# Fitting a nanobody to a bacterial carbon monoxide dehydrogenase

Let's begin with the surface that the nanobody covered. On this target, a bacterial carbon monoxide dehydrogenase or possibly one domain of it, that surface took in helices from both ends of the chain, a neighboring stretch of strand and the adjoining loops. It mixed greasy side chains with charges and exposed backbone.

The target sequence: MISLGLNLIVHKSIGIVWDFLNNIEAVASCVPTMAKYQLIDDDTLRCDLRLKLGLIPLESKAEVKITRREENRCLKIEGRTEAGDSLKRFGKLKRDTITHLKIAIGFQQVGPKETLIDFQLRAQAEGQLKRVYDSIIRGQREKMERQFIANLELRLGVKTFVQARKQDSDRPVCM

The starting nanobody: DVQLVESGGGLVQPGGSLRLSCAASESTLSDYHMAWYRQGPGEQRELVAVIFSNGRTYYADSVKGRFTISRDNAKNMVYLLMSNLRPEDTAVYYCNRGINDPWGQGTQVTVSS

This is the structural model for those sequences.
């Protein structure tokens, strides 16, 4: 299992932040690897993801859906990705080419015009697929995180502040 | 990649109105989140307005109530109607999709007496 987290303070009130991010297209527009997408319905999106690793263009396809909303508190997204041919070849993948995703976005007001956003991603991958993804994350996480933050700032029109995660006692805002 | 072309800018007096247009060469804009941004002299590019593919809109606080984003799917166009313009609205205006497209040339809006 792969687990990634990011906590940001955003200089906007929680209602404004929620109104923007409670939209699968808005979330997708922040993803740095997003190459194109098709909205299937208000909550469901198909997309092509692309990451250039050196000279190798790694591609995958995904379908994701908002599965839960709690206004001004929690947004849950679930889906799956399938490795494209180039990623299969790169990772020497034969069978397990599908990853199941769970994404949780939590929202908490922490000041008059300041909102904490808690992004969490969990990905189910096993065997060689997990080893490939672990290798990619080790090499690309900081760059992709910076690009995600830059996209969010641009799309929402804000400045953000990355908050260091507290110890084990921290509960996610969106469970 | 798609090329987005902005137009409709110009010189206008304070309190005036303009309508900006955004066209695409090889893409159906109605399938995408579309947005307007602006960049003033020496400033960073900032969000102005968004229209999602489902028709919902979102505006920066500085333009709320004065600007309206809209689209015409039959003509494959996105618009920004700007009313009650102020000198602070002077900027180059850009449209963009909700994916990582290159920026266009933009269209200059100058609000001056």
């Amino acid at each position: 299992m792969i687990s990634l987290g990011l906590n940001l303070i955003v200089h906007k009130s929680i209602g404004i932040v929620w109104d923007f991010l409670n939209n699968i297209e808005a979330v997708a527009s922040c993803v740095p690897t997003m190459a194109k997408y098709q909205l299937i319905d208000d909550d469901t999106l198909r997309c092509d993801l692309r990451l250039k690793l050196g000279l190798i263009p790694l591609e995958s396809k995904a379908e994701v859906k908002i599965t839960r909303r709690e206004e001004n508190r929690c947004l849950k997204i679930e889906g799956r990705t399938e490795a494209g041919d180039s990623l299969k070849r790169f990772g020497k993948l034969k069978r397990d080419t599908i990853t199941h995703l769970k994404i949780a976005i939590g929202f908490q007001q922490v000041g008059p015009k300041e909102t904490l956003i808690d992004f969490q991603l969990r990905a189910q991958a096993e065997g060689q697929l997990k080893r490939v993804y672990d290798s990619i994350i080790r090499g690309q996480r900081e760059k992709m995180e910076r690009q995600f933050i830059a996209n969010l700032e641009l799309r929402l029109g804000v400045k953000t502040f990355v908050q260091a995660r507290k110890q084990d006692s921290d509960r996610p805002v969106c469970m | 990649d798609v090329q987005l072309v902005e137009s409709g800018g110009g010189l206008v007096q304070p309190g005036g109105s303009l309508r900006l247009s955004c066209a695409a060469s090889e893409s159906t804009l109605s399938d995408y989140h579309m947005a307007w941004y602006r960049q003033g002299p020496g400033e960073q590019r900032e969000l102005v307005a968004v229209i999602f593919s489902n028709g919902r809109t979102y505006y920066a606080d500085s333009v709320k109530g004065r600007f309206t984003i809209s689209r015409d799917n039959a003509k494959n166009m996105v618009y920004l109607l700007m009313s009650n313009l102020r000198p602070e609205d002077t900027a180059v205006y850009y449209c963009n999709r909700g994916i990582n497209d290159p920026w266009g040339q933009g269209t200059q809006v100058t609000v001056s007496s």

Positions are counted straight along each chain, without an antibody numbering scheme. Every structure and binding outcome here was predicted by a model, and none was measured in an experiment.

At the start, the binder's CDR2 lay across the helical patch around target I16, F20 and E25. CDR1 and CDR3 met target Y37 on the strand, while the binder's own Y37 and W103, both in the framework, rested against target L154. Each mutant was made from the leading design of the moment, which we'll call the parent, and compared with it.

## Y to R at position 32

This CDR1 mutant scored far below the parent. Binder Y32 had rested against target Y37, but with arginine the model could not place the nanobody reliably. Trading a flat ring for a flexible, charged chain may have spoiled that aromatic contact.

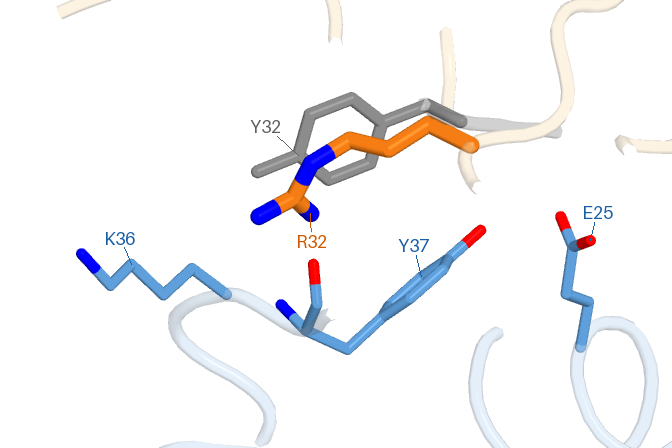
The mutation of Y to R at position 32 is overlaid on the parent's pose near target E25, K36 and Y37, with the old side chain gray, the new one orange and target residues blue. The close-ups each come from a single predicted structure, whose polar contacts are dashed; the text goes by what most predictions agree on, which may be fewer bonds.

## I to W at position 99

Tryptophan at this CDR3 position put the mutant far below the parent. Binder I99 had also leaned on target Y37, and the mutant had no dependable binding geometry to inspect. Perhaps the fused rings were too bulky for the space beside the strand.

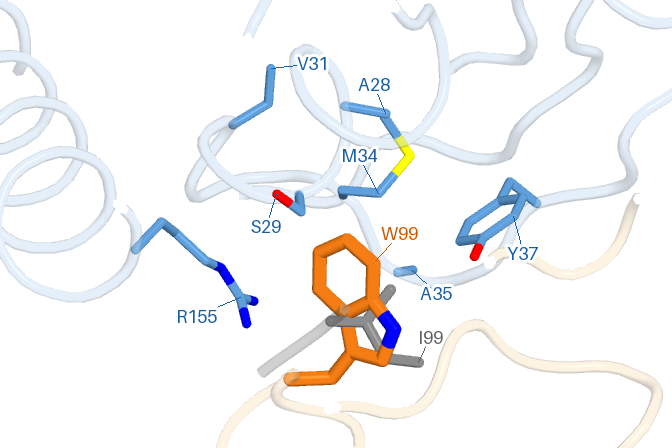
The mutation of I to W at position 99 is shown with target S29, M34, Y37 and R155.

## D to N at position 31

With this CDR1 mutation, the design scored above the parent. Both the aspartate and the asparagine only grazed target Y37, though over in CDR3, binder N100 gained a hydrogen bond to the backbone of target M34. Removing a negative charge may have helped, but the local contacts did not explain the gain. This mutant became the parent.

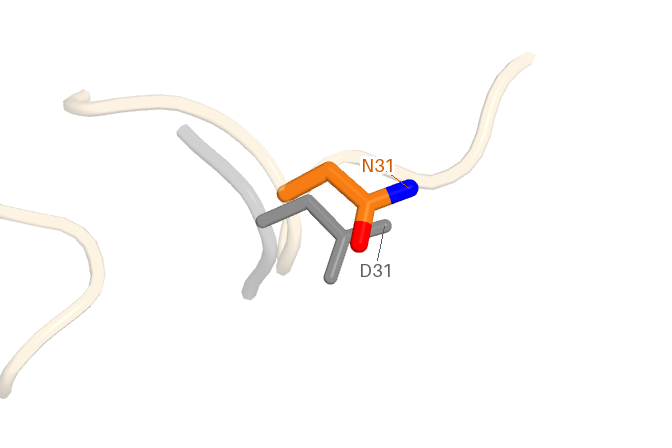
The mutation of D to N at position 31 is shown with no target residue near enough to draw.

## Y to W at position 58

The score for this CDR2 mutant fell far below the parent's. Binder Y58 had lain against target I16, F20 and L156. With tryptophan, the model settled on no convincing complex, so there were no new contacts to tell us why the swap fared badly in this parent.

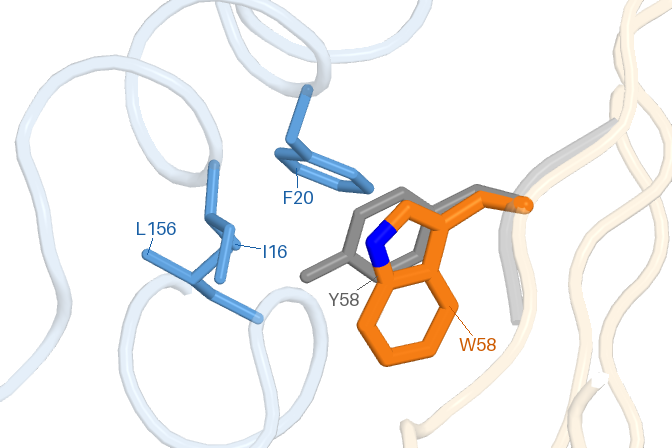
The mutation of Y to W at position 58 is overlaid on the parent's pose beside target I16, F20 and L156.

## G to Y at position 98

Tyrosine here in CDR3 scored far below glycine. Binder G98 had sat just within reach of target S29, Y37 and R155, and the mutant's placement was uncertain. A large ring may have crowded that junction, or the loop may have needed glycine's backbone freedom.

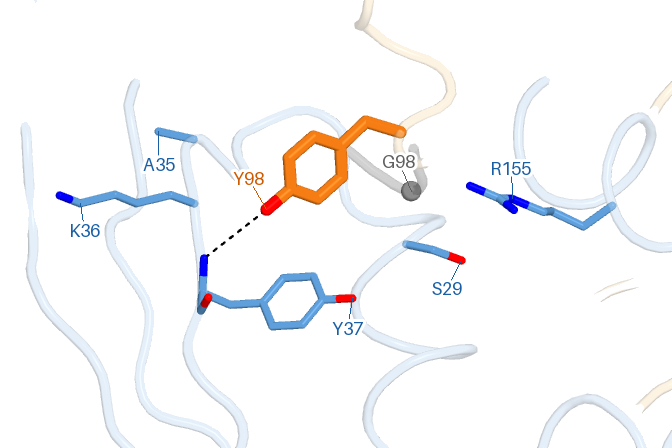
The mutation of G to Y at position 98 is shown among target S29, Y37 and R155.

## Y to W at position 32 and F to Y at position 52

Together, these mutations in CDR1 and CDR2 landed far below the parent. Binder Y32 had contacted target K36 and Y37, while binder F52 had nestled among target F20, N23, E25 and A26. One ring grew and the other gained a hydroxyl, but with no trustworthy complex, this mutant could not separate their effects.

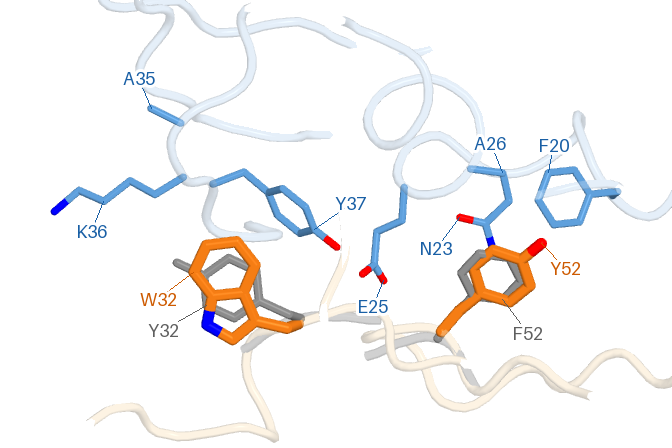
The mutations of Y to W at position 32 and F to Y at position 52 are overlaid on the parent's pose with target F20, N23, E25, A26, K36 and Y37.

## N to R at position 100

This CDR3 mutant came in far below the parent. Binder N100 had hydrogen-bonded to target N151 and the backbone of target M34. Arginine left the model unsure where the nanobody belonged, plausibly because a long, positive side chain fitted poorly so close to target R155.

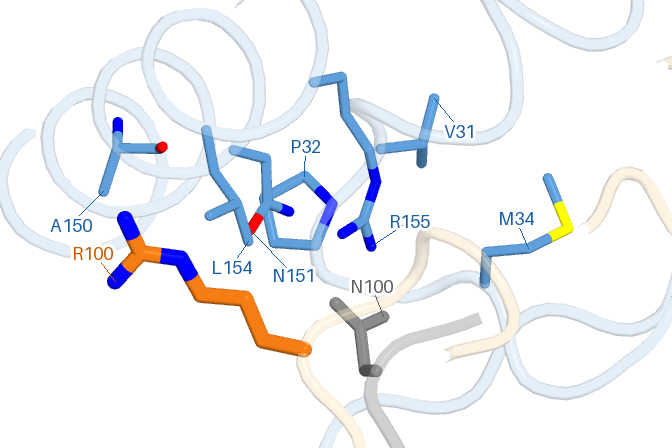
The mutation of N to R at position 100 is overlaid on the parent's pose near target P32, M34, N151 and R155.

## S to L at position 53

Leucine at this CDR2 site sent the score far below the parent's. Binder S53 had hydrogen-bonded to target E25 through both its backbone and its side chain. No reliable arrangement emerged for the mutant, and a likely reason was that leucine's bulk kept the loop from approaching the glutamate.

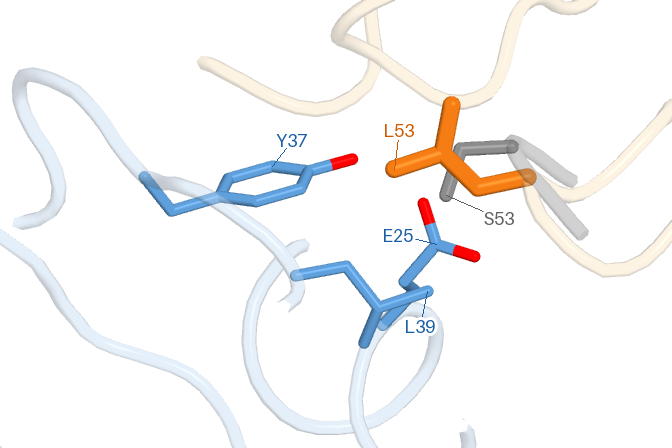
The mutation of S to L at position 53 is shown with target E25, Y37 and L39.

## H to M at position 33 and R to N at position 56

This pair scored far above the parent. In CDR1, binder H33 had made backbone hydrogen bonds to target E25 and Y37 and rested against target S29. Methionine kept all of that and added close contact with target E25 and R155. In CDR2, R56 had only skimmed target N22 and N23, and asparagine found no consistent partner.

It is tempting to think that flexible methionine filled the space between the helices better than a rigid ring. But the mutations came together, so we can't credit either alone. Both were carried forward, joining N31 in the new parent.

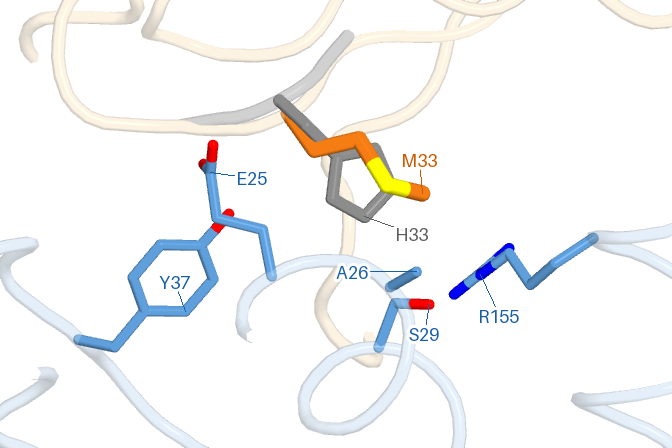
The mutation of H to M at position 33 is shown among target E25, A26, S29, Y37 and R155.

## N to S at position 100

The serine mutant scored about level with the parent, which stayed in place. Binder N100 had hydrogen-bonded to the backbone of target P32 and M34, whereas serine merely brushed P32. Elsewhere, binder Y58 lost its hold on target L156, and binder D61 its salt bridge to target K12. Apparently those interactions were dispensable here.

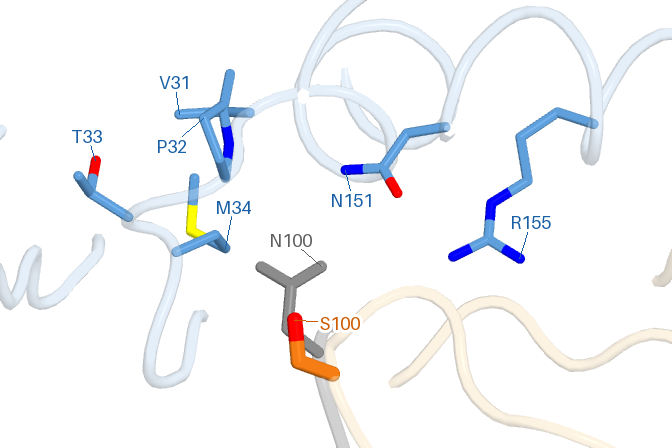
The mutation of N to S at position 100 is shown near target P32, M34, N151 and R155.

## S to A at position 53

Alanine left the score essentially unchanged and was not carried forward. The side-chain hydrogen bond to target E25 disappeared, but the backbone bond remained, and the methyl group met target L39. Binder N54 gained a hydrogen bond to target D42, while the Y58 and D61 links to target L156 and K12 dropped away. Set beside leucine, this suggested that small size mattered more than the hydroxyl.

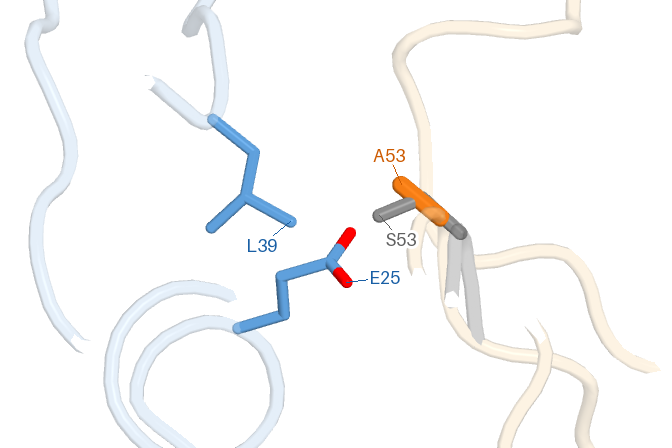
The mutation of S to A at position 53 is shown with target E25 and L39.

## N to D at position 100

This mutant roughly tied with the parent, so asparagine stayed. Aspartate gave up the hydrogen bonds to the target backbone and only lightly touched target P32, N151 and R155. Binder L47, N54 and Y58 picked up contacts with target R155, D42 and D19, respectively, while the links to target L156 and K12 were again lost. Position 100 seemed to accept short polar residues without needing any particular bond.

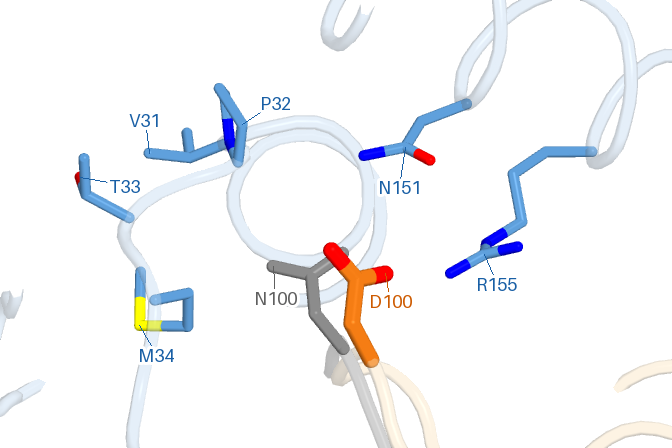
The mutation of N to D at position 100 is shown near target P32, M34, N151 and R155.

## Y to W at position 58

Made in the parent carrying M33 and N56, this mutation scored above that parent. Tyrosine had contacted target I16, F20 and L156 and hydrogen-bonded to the L156 backbone. Tryptophan spread across target K12, I16, D19 and F20 and bonded to the I16 backbone instead. Binder L47 and V50 closed in on target F20, and L47 also reached target R155. The binder's Y37 lost its hydrogen bond to R155, and D61 its salt bridge to target K12.

The broader ring probably helped bury the greasy helix face. Now, remember that this same mutation had scored far below an earlier parent. Only positions 33 and 56 differed between the two parents, so its value appeared to depend on one or both. W58 was carried forward.

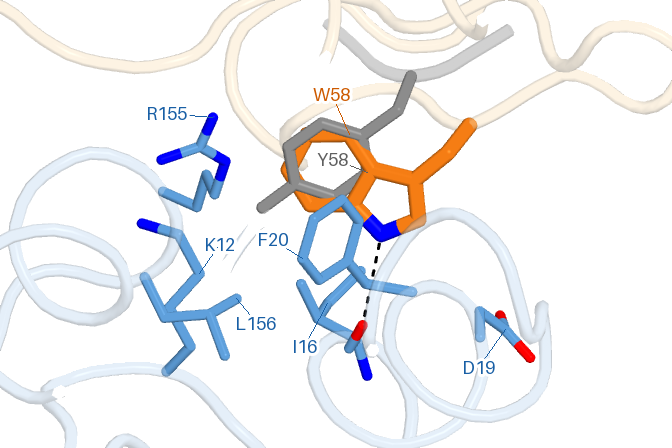
The mutation of Y to W at position 58 is shown with target K12, I16, D19, F20 and L156.

## Y to F at position 59

Phenylalanine here in CDR2 scored much the same as tyrosine, and the parent stood. Either ring made only glancing contact with target I16, so the hydroxyl seemed to have little to do at the interface.

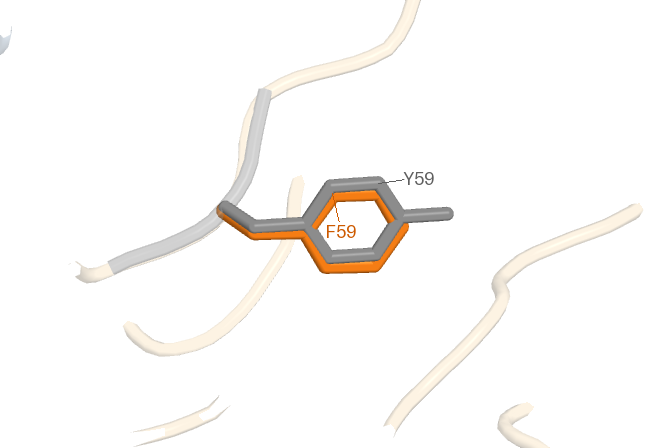
The mutation of Y to F at position 59 is shown with no target residue lying close enough to appear.

## F to Y at position 52

On its own, this mutation scored far below the parent. Binder F52 had fitted against target F20, N23, E25 and A26. Tyrosine hydrogen-bonded to the F20 backbone and kept N23 and E25, but lost its snug contact with F20 and A26. Binder M33, N56 and W58 also lost contacts with target S29, N23 and K12, respectively, although binder Y37 regained its bond to target R155. The hydroxyl seemed to shift the ring out of a close fit, at a cost the new bonds did not repay.

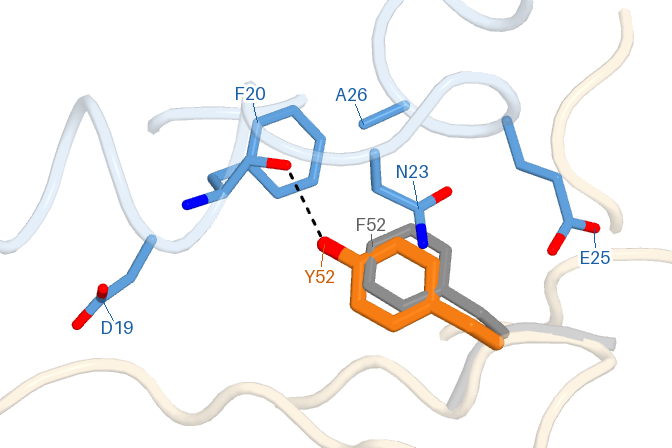
The mutation of F to Y at position 52 is shown among target F20, N23, E25 and A26.

## I to F at position 99

The score was about even with the parent's, and isoleucine was retained. Phenylalanine kept the contact with target Y37 and extended to target K36, while the backbone of binder G98 gained a hydrogen bond to target R155. So a single ring was tolerated where tryptophan, in an earlier parent, had not been, yet the extra contact brought no clear benefit.

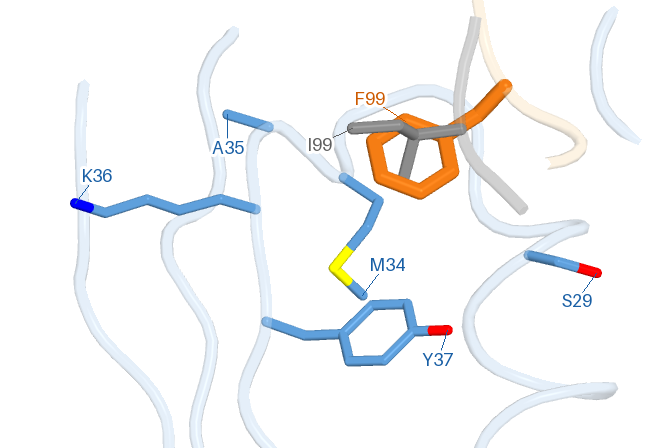
The mutation of I to F at position 99 is shown with target M34, K36 and Y37.

## N to G at position 56

Glycine scored below the parent. By now, binder N56 was hydrogen-bonding to target N23, and glycine had no lasting contact to replace that. Binder V50 and F52 also slipped away from target F20, and N54 from target L39. Losing the amide and adding flexibility may have loosened CDR2 as a whole.

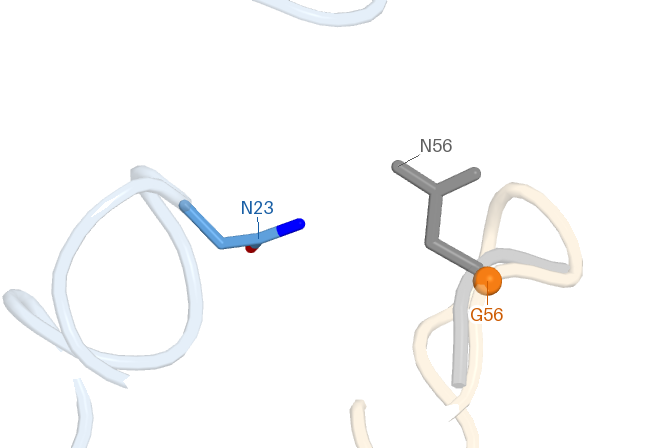
The mutation of N to G at position 56 is shown beside target N23.

## V to I at position 50

This CDR2 mutation left the design far below the parent. Isoleucine contacted target F20 just as valine had, but binder L47 lost F20, N54 lost target L39, and N56 lost its bond to target N23. Binder Y37 regained its bond to target R155. A single extra carbon may have been enough to wedge a tight interface apart.

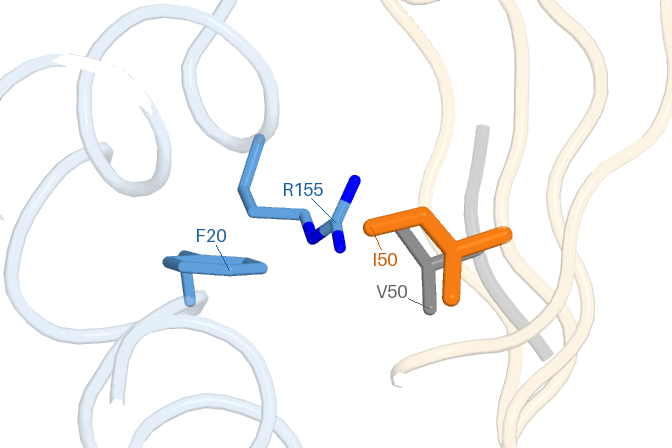
The mutation of V to I at position 50 is shown with target F20 and R155.

## The final design

The best design combined D to N at position 31, H to M at position 33, R to N at position 56 and Y to W at position 58. It scored far above the starting nanobody, and its interface was predicted with confidence.

Its sequence: DVQLVESGGGLVQPGGSLRLSCAASESTLSNYMMAWYRQGPGEQRELVAVIFSNGNTWYADSVKGRFTISRDNAKNMVYLLMSNLRPEDTAVYYCNRGINDPWGQGTQVTVSS

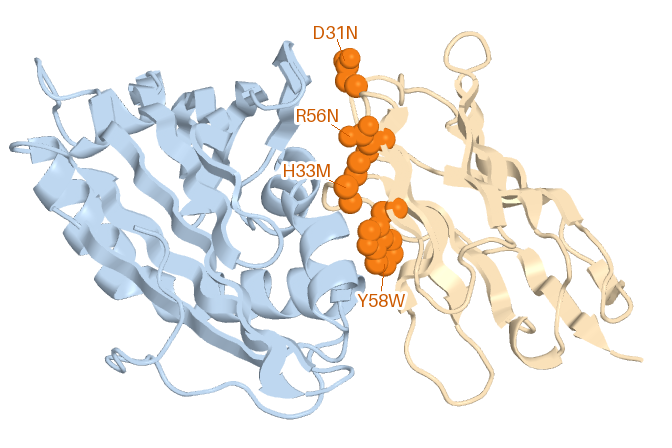
The whole final complex is shown with the target pale blue, the binder pale orange and the side chains that differ from the start as orange spheres.

## What this target wants from a binder

The predictions favored a close, hydrophobic fit around target F20, supplied by binder M33, L47, V50, F52 and W58. That meant valine at 50, a ring without a hydroxyl at 52, and tryptophan at 58, though the last helped only once M33 and N56 were present.

At target E25, they favored backbone hydrogen bonds from binder positions 33 and 53, with a small side chain at 53. Nearby, asparagine at 56 suited target N23. Target Y37 was well served by tyrosine at binder position 32 and isoleucine or phenylalanine at 99, while the framework's Y37 and W103 covered target L154. Around the edges, asparagine was preferred to aspartate at 31, position 100 accepted short polar residues, and 59 took tyrosine or phenylalanine.

The predictions argued against arginine at 32 or 100, glycine at 56, and added bulk in the form of isoleucine at 50, tyrosine at 52 or 98, leucine at 53 or tryptophan at 99. Individual hydrogen bonds often came and went with little effect, and predicted binding seemed to depend more on how well the neighboring side chains fitted together.